# Editing a minibinder against a Haploplasma Fic family protein

The target is a Fic family protein from Haploplasma.

Target sequence: MEKDLLEMHKNHLKNLMHEKRITDISFFNECFLPAYTYDAVSLEGKSKIPYEEVKKLIKYGEIARFDKREQKEVLNHVNCYNQILKWTSAKKDLTEDMIKDLHEMLMKDILVGGVYRNVNIQILGAIHQPPDYIKVYDRMKKLFSDQDLDNMNYFDKGIYLHAMIAKIHPFLDGNGRLTRLILNFYLIKSGHIPITIPLDSRTEYFNAIDIFKEQKDIMPLKLFIKNMLNKRYEELIDELEVEC

Starting binder sequence: MTEEEMREMAKPLAKFLIDLYKDLLGKEGKIYAEIYIKRGRVAIPVYAKDPGGDRLLYELNLTAKRLKSYYEEIMR

The two are predicted to dock like this:
């Protein structure tokens, strides 16, 4: 077996969990979900709700003093994350129709979701602009029918789908959050823990995506994702180890 | 475990990380690592040399116990 730092971290965490008799990933989801949701909506500028209030919103539901649209962005993301957990537990693989269903859930009560854009858009400040809307349907269809995709391991598949869907930009809104949900689906399917991308990593993350869009070089994005995952493994392992 | 013992275990691990990042970056680029040992922990930052200043790629941070475990894994 080829040695890799990610696999060493994964195996060490697995052994530590076995020693501690922790068998349920929901331990990680309880701590992870508020951070992930906060980062997802903050990274895209969709909510100004503070992190501590996001935690309360997830636990207790809507809070009258915050904007209703922003609360929908938060709660819809939570529902989408729970949906990807359900799909991984059911041992499903993502189809194009499931991607549309996930987007519909993400946009629920905000705008019409699950339908590819029918207008051209410009991303402010981006060097690479999304393709003409008339190409979106065929590019998404080609992506999900590509036999090379079926030959990828789940880890590489998640990174590739994240990158390609970010490039195609198939929806009017929610593309960034959708690609990160897809990534975490495949990280979990590959036997890894999920990750979040905090605001202070924003520049490195978007630069890596831009390199893929411009040069078709996925390695900066792959490196970024591996580093975020390695850091999270180290944090969880430190947290679980008891020192007297 | 002594600081000297930790440093000797960290050297093969640092080389492993250097080779890993050379492979990931797909270039002969200058990749190097440093070893810092403090209060029973080892930190192994890995850098890429760039003309505008060296760039931190990743820093592995382990307790002595994990250092030994990872060392043994690499040496298998």
């Amino acid at each position: 077996m080829e040695k890799d730092l990610l696999e060493m971290h994964k195996n060490h965490l697995k052994n530590l969990m076995h020693e501690k008799r922790i068998t349920d990933i929901s331990f990680f989801n309880e701590c992870f979900l508020p951070a992930y949701t906060y980062d997802a909506v903050s990274l895209e500028g969709k909510s100004k709700i503070p992190y501590e209030e996001v935690k309360k919103l997830i636990k207790y539901g809507e809070i009258a003093r915050f904007d209703k649209r922003e609360q929908k962005e938060v709660l819809n993301h939570v529902n989408c994350y729970n949906q990807i957990l359900k799909w991984t537990s059911a041992k499903k693989d993502l189809t194009e129709d499931m991607i549309k269903d996930l987007h519909e859930m993400l946009m629920k009560d905000i705008l019409v979701g699950g339908v590819y854009r029918n207008v051209n858009i410009q991303i402010l400040g981006a060097i690479h602009q999304p393709p003409d809307y008339i190409k979106v349907y065929d590019r998404m269809k080609k992506l999900f029918s590509d036999q090379d995709l079926d030959n990828m391991n789940y880890f590489d598949k998640g990174i590739y789908l994240h990158a390609m869907i970010a490039k195609i930009h198939p929806f009017l809104d929610g593309n960034g959050r959708l690609t990160r949900l897809i990534l975490n689906f495949y990280l979990i399917k590959s036997g890894h823990i999920p990750i979040t991308i905090p605001l202070d990593s924003r520049t490195e993350y978007f630069n890596a995506i831009d390199i893929f869009k411009e040069q078709k070089d996925i390695m900066p994005l792959k490196l970024f994702i591996k580093n975020m995952l390695n850091k999270r493994y180290e944090e969880l392992i430190d947290e679980l180890e008891v020192e007297c | 475990m002594t600081e000297e013992e930790m440093r000797e275990m960290a050297k093969p691990l640092a080389k492993f990380l250097i080779d890993l990042y050379k492979d990931l970056l797909g270039k002969e680029g200058k990749i190097y690592a440093e070893i810092y040992i403090k209060r029973g922990r080892v930190a192994i930052p890995v850098y890429a040399k760039d003309p505008g200043g060296d760039r931190l790629l990743y820093e592995l941070n382990l307790t002595a116990k994990r250092l030994k475990s990872y060392y043994e894994e690499i040496m298998r």

All structures and effects described here are computed predictions, and none has been confirmed by experiment.

## L57M+S69P

What happens with methionine in the binder's third strand and proline in its second helix?

The pair is predicted to be neutral, so the starting design remains the parent sequence. Position 57 still hydrogen-bonds to target N227 through the backbone, which needs no particular side chain. P69 sits closer against target H12 than serine does, and binder T63 gains a hydrogen bond to target E241, without net benefit.

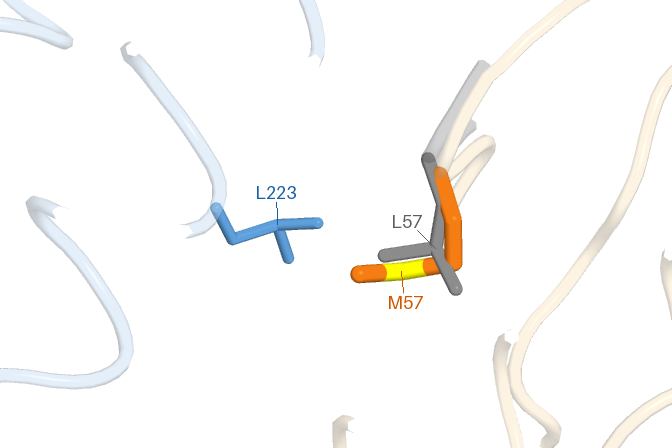
L57M near target L223, with the old side chain gray, the new one orange and target residues blue. Here and below, any dashes link polar atoms that lie close in one sampled model; the text follows the consensus of the predictions, so the two can differ.

## L24D

How does aspartate fare in place of a leucine in the first helix?

Predicted binding is essentially unchanged, and the edit is not kept. L24 rests against target M219 and K226, while D24 touches M219 and L223 and forms a salt bridge with K226. The charge pair may simply offset the loss of a hydrophobic side chain.

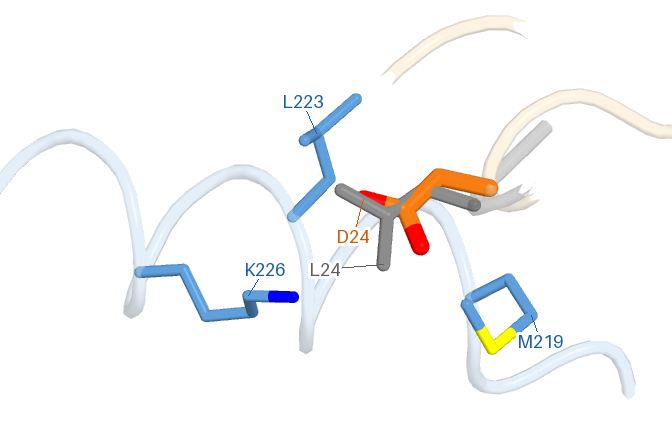
L24D with target M219, L223 and K226.

## L24R+Y70R

What does placing an arginine in each helix do?

The modelled interface deteriorates sharply, and both edits are dropped. In the parent sequence, L24 contacts target M219 and K226, while Y70 lies against target M8, H9 and H12 and hydrogen-bonds to H9. The variant cannot be placed reliably on the target, so its contacts are unknown and neither edit can be singled out.

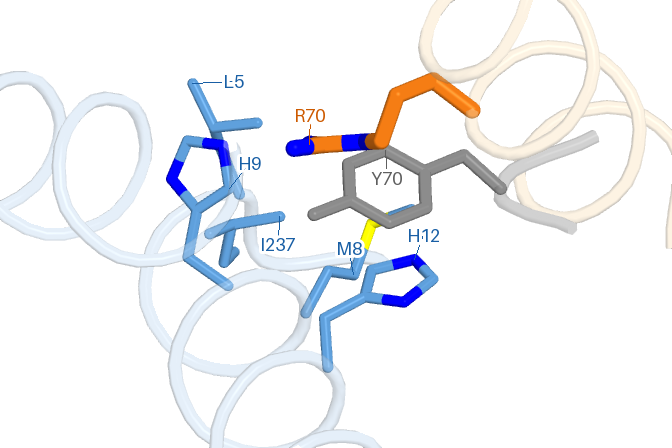
Y70R with target L5, M8, H9, H12 and I237.

## Y58E

What follows when glutamate replaces a tyrosine in the third strand?

The edit is predicted to be deleterious and is discarded. Y58 nestles among target L5, N227, N230, K231 and E234, hydrogen-bonding to E234 and the N230 backbone. The variant's placement is uncertain, but glutamate plausibly suffers from lacking the ring and bringing negative charge near E234.

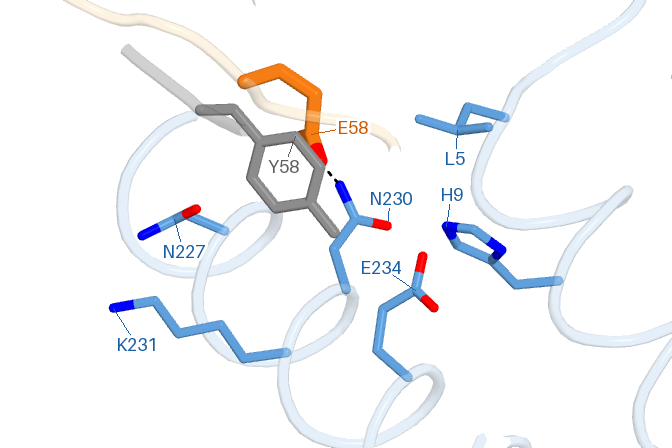
Y58E with target L5, H9, N227, N230, K231 and E234.

## R66S

What is the effect of trading an arginine in the second helix for serine?

The edit is expected to enhance affinity, and this variant becomes the parent sequence. R66 contacts target H12, I237 and E241 and forms salt bridges with D238 and E241. S66 gives up those bridges but hydrogen-bonds to H12 and E241. Binder L60 also gains contact with target E234, and binder T63 a hydrogen bond to E241. The small polar side chain may let this region settle closer to the target.

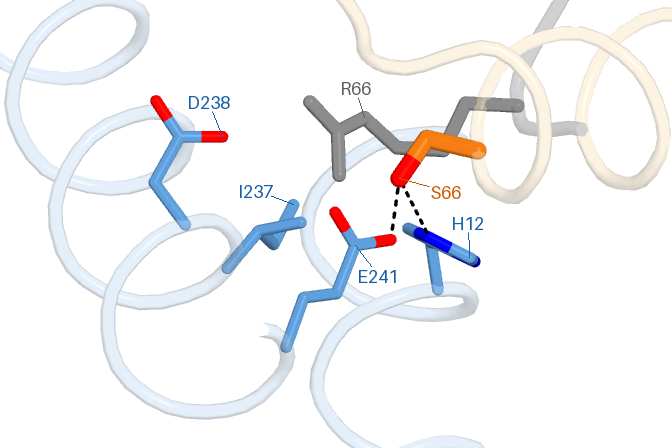
R66S with target H12, I237, D238 and E241.

## L24F

How does an aromatic ring behave at position 24?

Predicted binding stays about level, so leucine remains. In the new parent sequence, L24 only grazes target M219 and K226, whereas F24 lies against M219, K222, L223 and K226. The broader contact brings no evident gain, suggesting that this patch contributes little through packing.

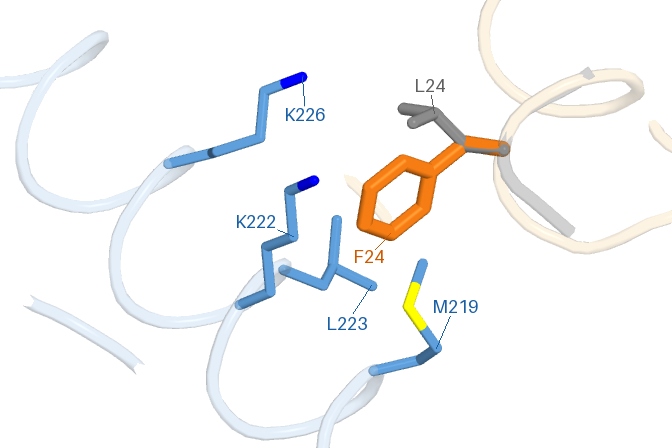
L24F with target M219, K222, L223 and K226.

## E73A

What comes of shortening a glutamate late in the second helix to alanine?

The edit is predicted to be neutral and is not carried forward. E73 touches target M8 and has a backbone hydrogen bond to target K3, while A73 merely brushes both. Those contacts appear dispensable.

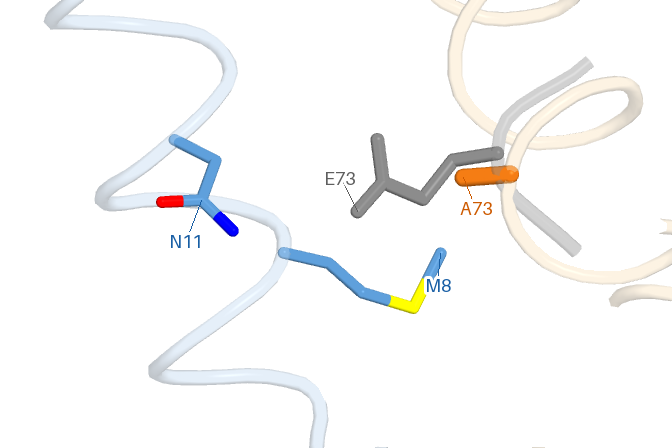
E73A with target M8 and N11.

## F16L+Y58L

What happens when two aromatic residues become leucines?

The pair is predicted to destabilize the complex greatly and is dropped. F16, in the first helix, covers target K3, D4, L5 and M8, but L16 reaches only K3 and M8. L58 keeps contact with target N230 alone and loses the tyrosine's hydrogen bonds. Binder L60 newly touches target L5. The lost aromatic surface is a likely cause, though each edit's share is unknown.

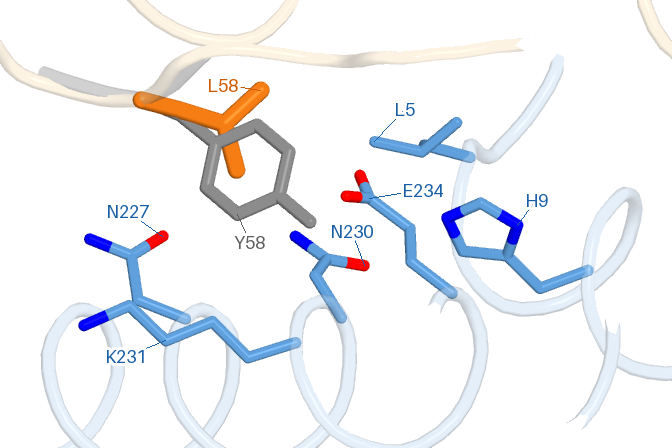
Y58L with target L5, H9, N227, N230, K231 and E234.

## L60F

How does the third strand respond to phenylalanine at position 60?

Predicted binding is reduced, and leucine stays. L60 contacts target E234, and F60 keeps that contact while reaching L5 and H9 as well. The contacts do not explain the decline.

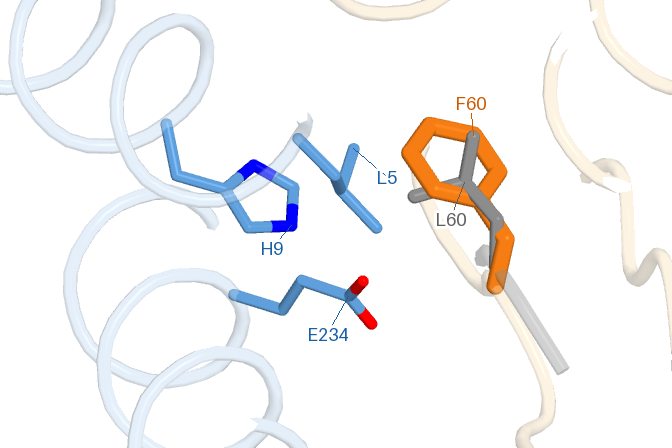
L60F with target L5, H9 and E234.

## L60M+N61Q

What if two neighbouring strand residues are lengthened?

The modelled interface deteriorates, so neither edit is kept. M60 adds target L5 to its contact with E234, and Q61 retains the backbone hydrogen bond to E234. However, binder L17 and Y58 lose contact with target L5, and binder S66 no longer rests against target H12. The longer side chains may disturb the surrounding fit.

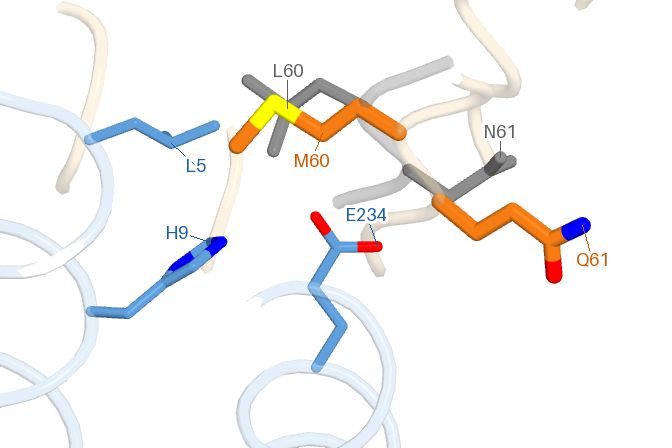
L60M+N61Q with target L5, H9 and E234.

## Y21W+S66G

What results from tryptophan in the first helix and glycine in the second?

Together they are expected to reduce affinity severely, and both are discarded. Y21 lies against target L223 and hydrogen-bonds to N227, while S66 hydrogen-bonds to target H12 and E241. The edits remove both hydroxyl groups, and glycine can weaken a helix. The model finds no dependable binding arrangement, so these explanations remain tentative.

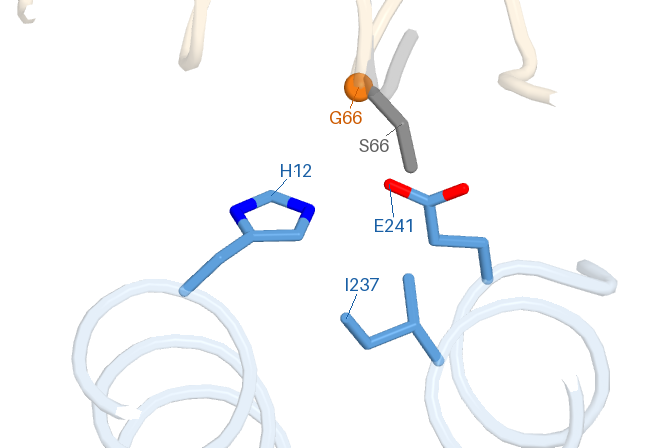
S66G with target H12, I237 and E241.

## T63K

What does lysine do at position 63 of the third strand?

Its predicted effect is neutral, leaving the parent sequence as it is. T63 touches and hydrogen-bonds to target E241. K63 keeps only the touch, forming no salt bridge despite the opposite charges, and binder E73 gains contact with target K3. The threonine's hydrogen bond seems inessential.

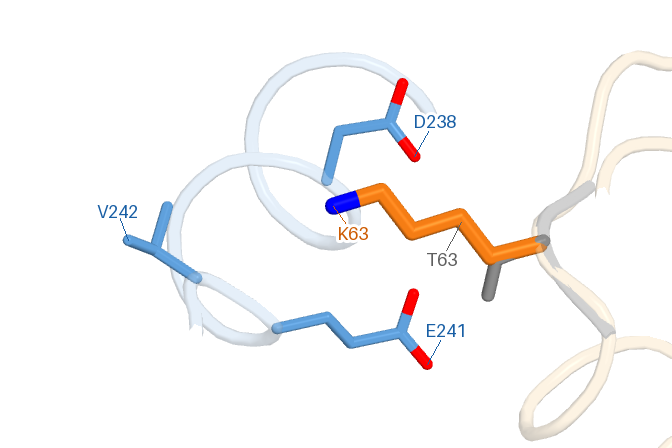
T63K with target D238, E241 and V242.

## L24F+R76E

How does phenylalanine at 24 combine with a charge reversal at the binder's C-terminus?

Predicted binding is about the same, and the pair is set aside. F24 again widens leucine's light contact, here to target M219, K222 and L223. Position 76 only skims target K3 with either side chain, which may be why its charge matters little.

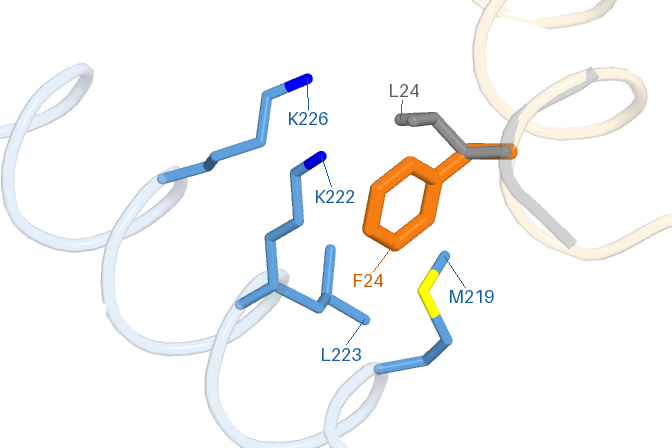
L24F with target M219, K222, L223 and K226.

## L25I

What changes when a leucine in the first helix becomes isoleucine?

The modelled interface holds steady, and the edit is not adopted. Both side chains make only glancing contact with target L223, so moving the branch point probably alters little that the target encounters.

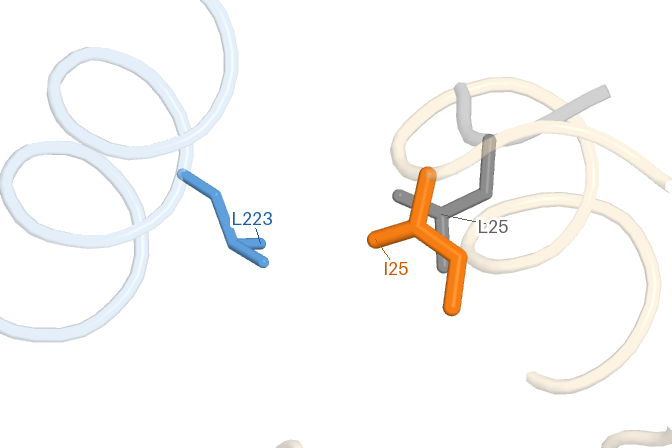
L25I with target L223.

## L24R

What does arginine at position 24 do by itself?

It is predicted to destabilize the complex and is dropped. Where leucine grazes target M219 and K226, R24 touches L223 and forms a salt bridge with D4, but also brings positive charge close to K226. Since aspartate and phenylalanine are tolerated, repulsion is a reasonable inference. This edit may also contribute to the larger decline with L24R+Y70R, although that parent sequence differs.

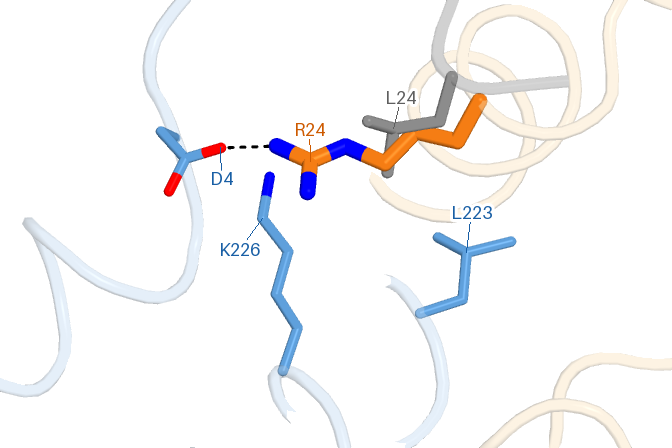
L24R with target D4, L223 and K226.

## L20E+S69Y

What happens with glutamate in the first helix and tyrosine in the second?

The pair is predicted to be beneficial, and the variant becomes the parent sequence. L20 scarcely reaches target D4 and L5. E20 forms a salt bridge with target K226 and hydrogen-bonds to the L5 backbone, though it lies against the like-charged D4. S69 only brushes target H12, whereas Y69 rests on it and hydrogen-bonds to N15.

Elsewhere, binder L24 closes on target M219 and K226, and binder L60 on target L5. Binder F16, S66 and E73 lose packing against target L5, H12 and M8, respectively. Both edits turn marginal positions into specific contacts, but neither is tested alone, so the credit belongs to the pair.

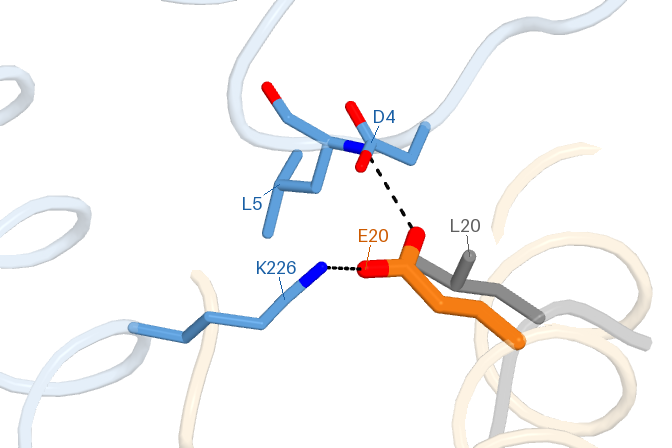
L20E with target D4, L5 and K226.

## Y58F+L60Y

What follows from removing the hydroxyl at 58 while placing tyrosine at 60?

Predicted binding is greatly reduced, and both edits are discarded. F58 touches target N227, N230 and K231, but loses contact with L5 and E234, along with the hydrogen bonds to E234 and the N230 and K231 backbone. Y60 keeps leucine's contact with target L5 and exchanges E234 for H9, to which it hydrogen-bonds. That new bond apparently cannot make up for the losses.

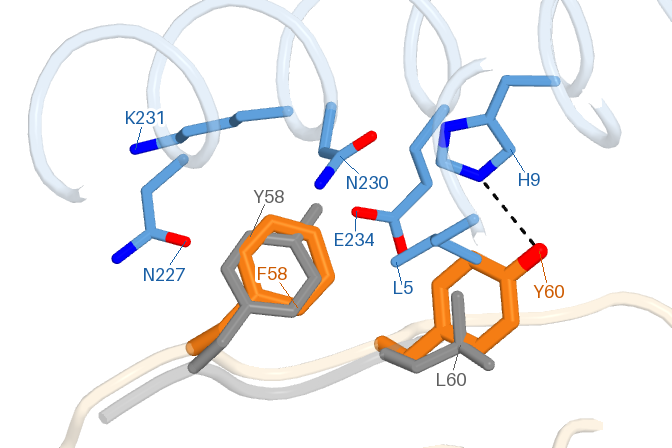
Y58F+L60Y with target L5, H9, N227, N230, K231 and E234.

## L60Y

How does tyrosine at 60 fare alone?

It is predicted to be neutral, so leucine remains. Y60 keeps target L5, gives up E234 and hydrogen-bonds to N230. Binder L24, L25 and K65 gain contacts with target K222, M219 and E241, respectively. Against this, binder Y21 loses its bond to target N227, and binder Y58 loses target L5 and its bond to the N230 backbone. The result points to Y58F, alone or in combination, as the source of the previous decline, and suggests that the Y58 hydroxyl matters.

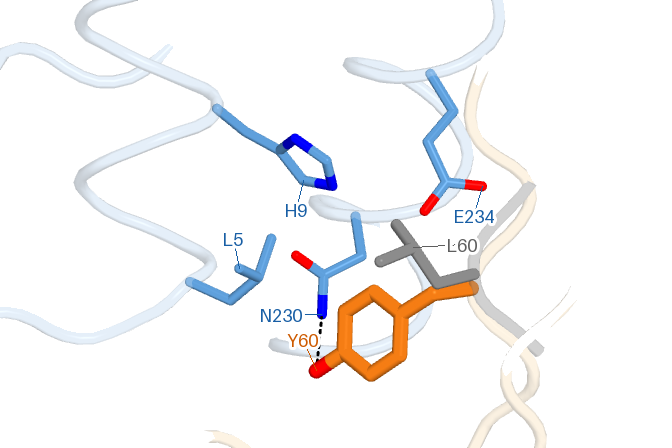
L60Y with target L5, H9, N230 and E234.

## The resulting design

The best design carries L20E+R66S+S69Y. Its predicted binding is greatly improved over the start, and its interface is modelled with confidence.

Final binder sequence: MTEEEMREMAKPLAKFLIDEYKDLLGKEGKIYAEIYIKRGRVAIPVYAKDPGGDRLLYELNLTAKSLKYYYEEIMR

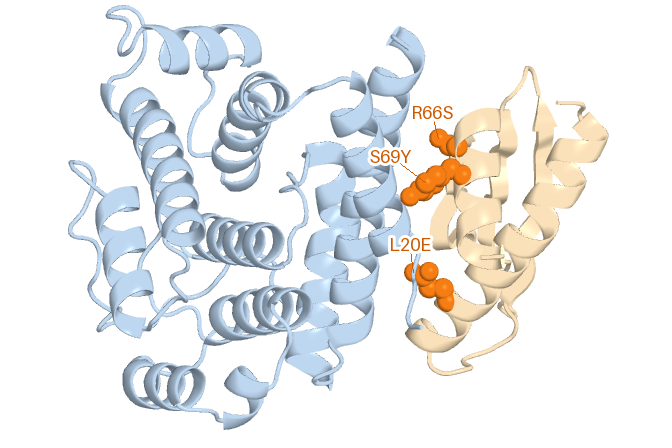
The final complex, with the target pale blue, the binder pale orange and side chains that differ from the start as orange spheres.

## What this target wants from a binder

The predictions favor tyrosine at binder position 58, with its ring among target L5, N227, N230 and E234 and its hydroxyl available for hydrogen bonding. Every variant replacing it fares worse. Backbone hydrogen bonds at binder positions 57 and 61 flank it. Binder F16, Y21 and Y70 supply further aromatic contacts and seem worth keeping, although they are changed only in pairs.

Near target H12 and E241, the predictions favor small, polar serine over arginine at binder position 66. They also favor glutamate at 20 together with tyrosine at 69, reaching target K226 and N15, respectively. Binder positions 25, 57, 63, 73 and 76 tolerate the edits tried without gain.

The predictions argue against arginine at binder position 24 beside target K226, phenylalanine at 60, and the pairs L60M+N61Q and Y21W+S66G. Extra contacts alone are a poor guide here, since enlarging position 24 or 60 never improves predicted binding.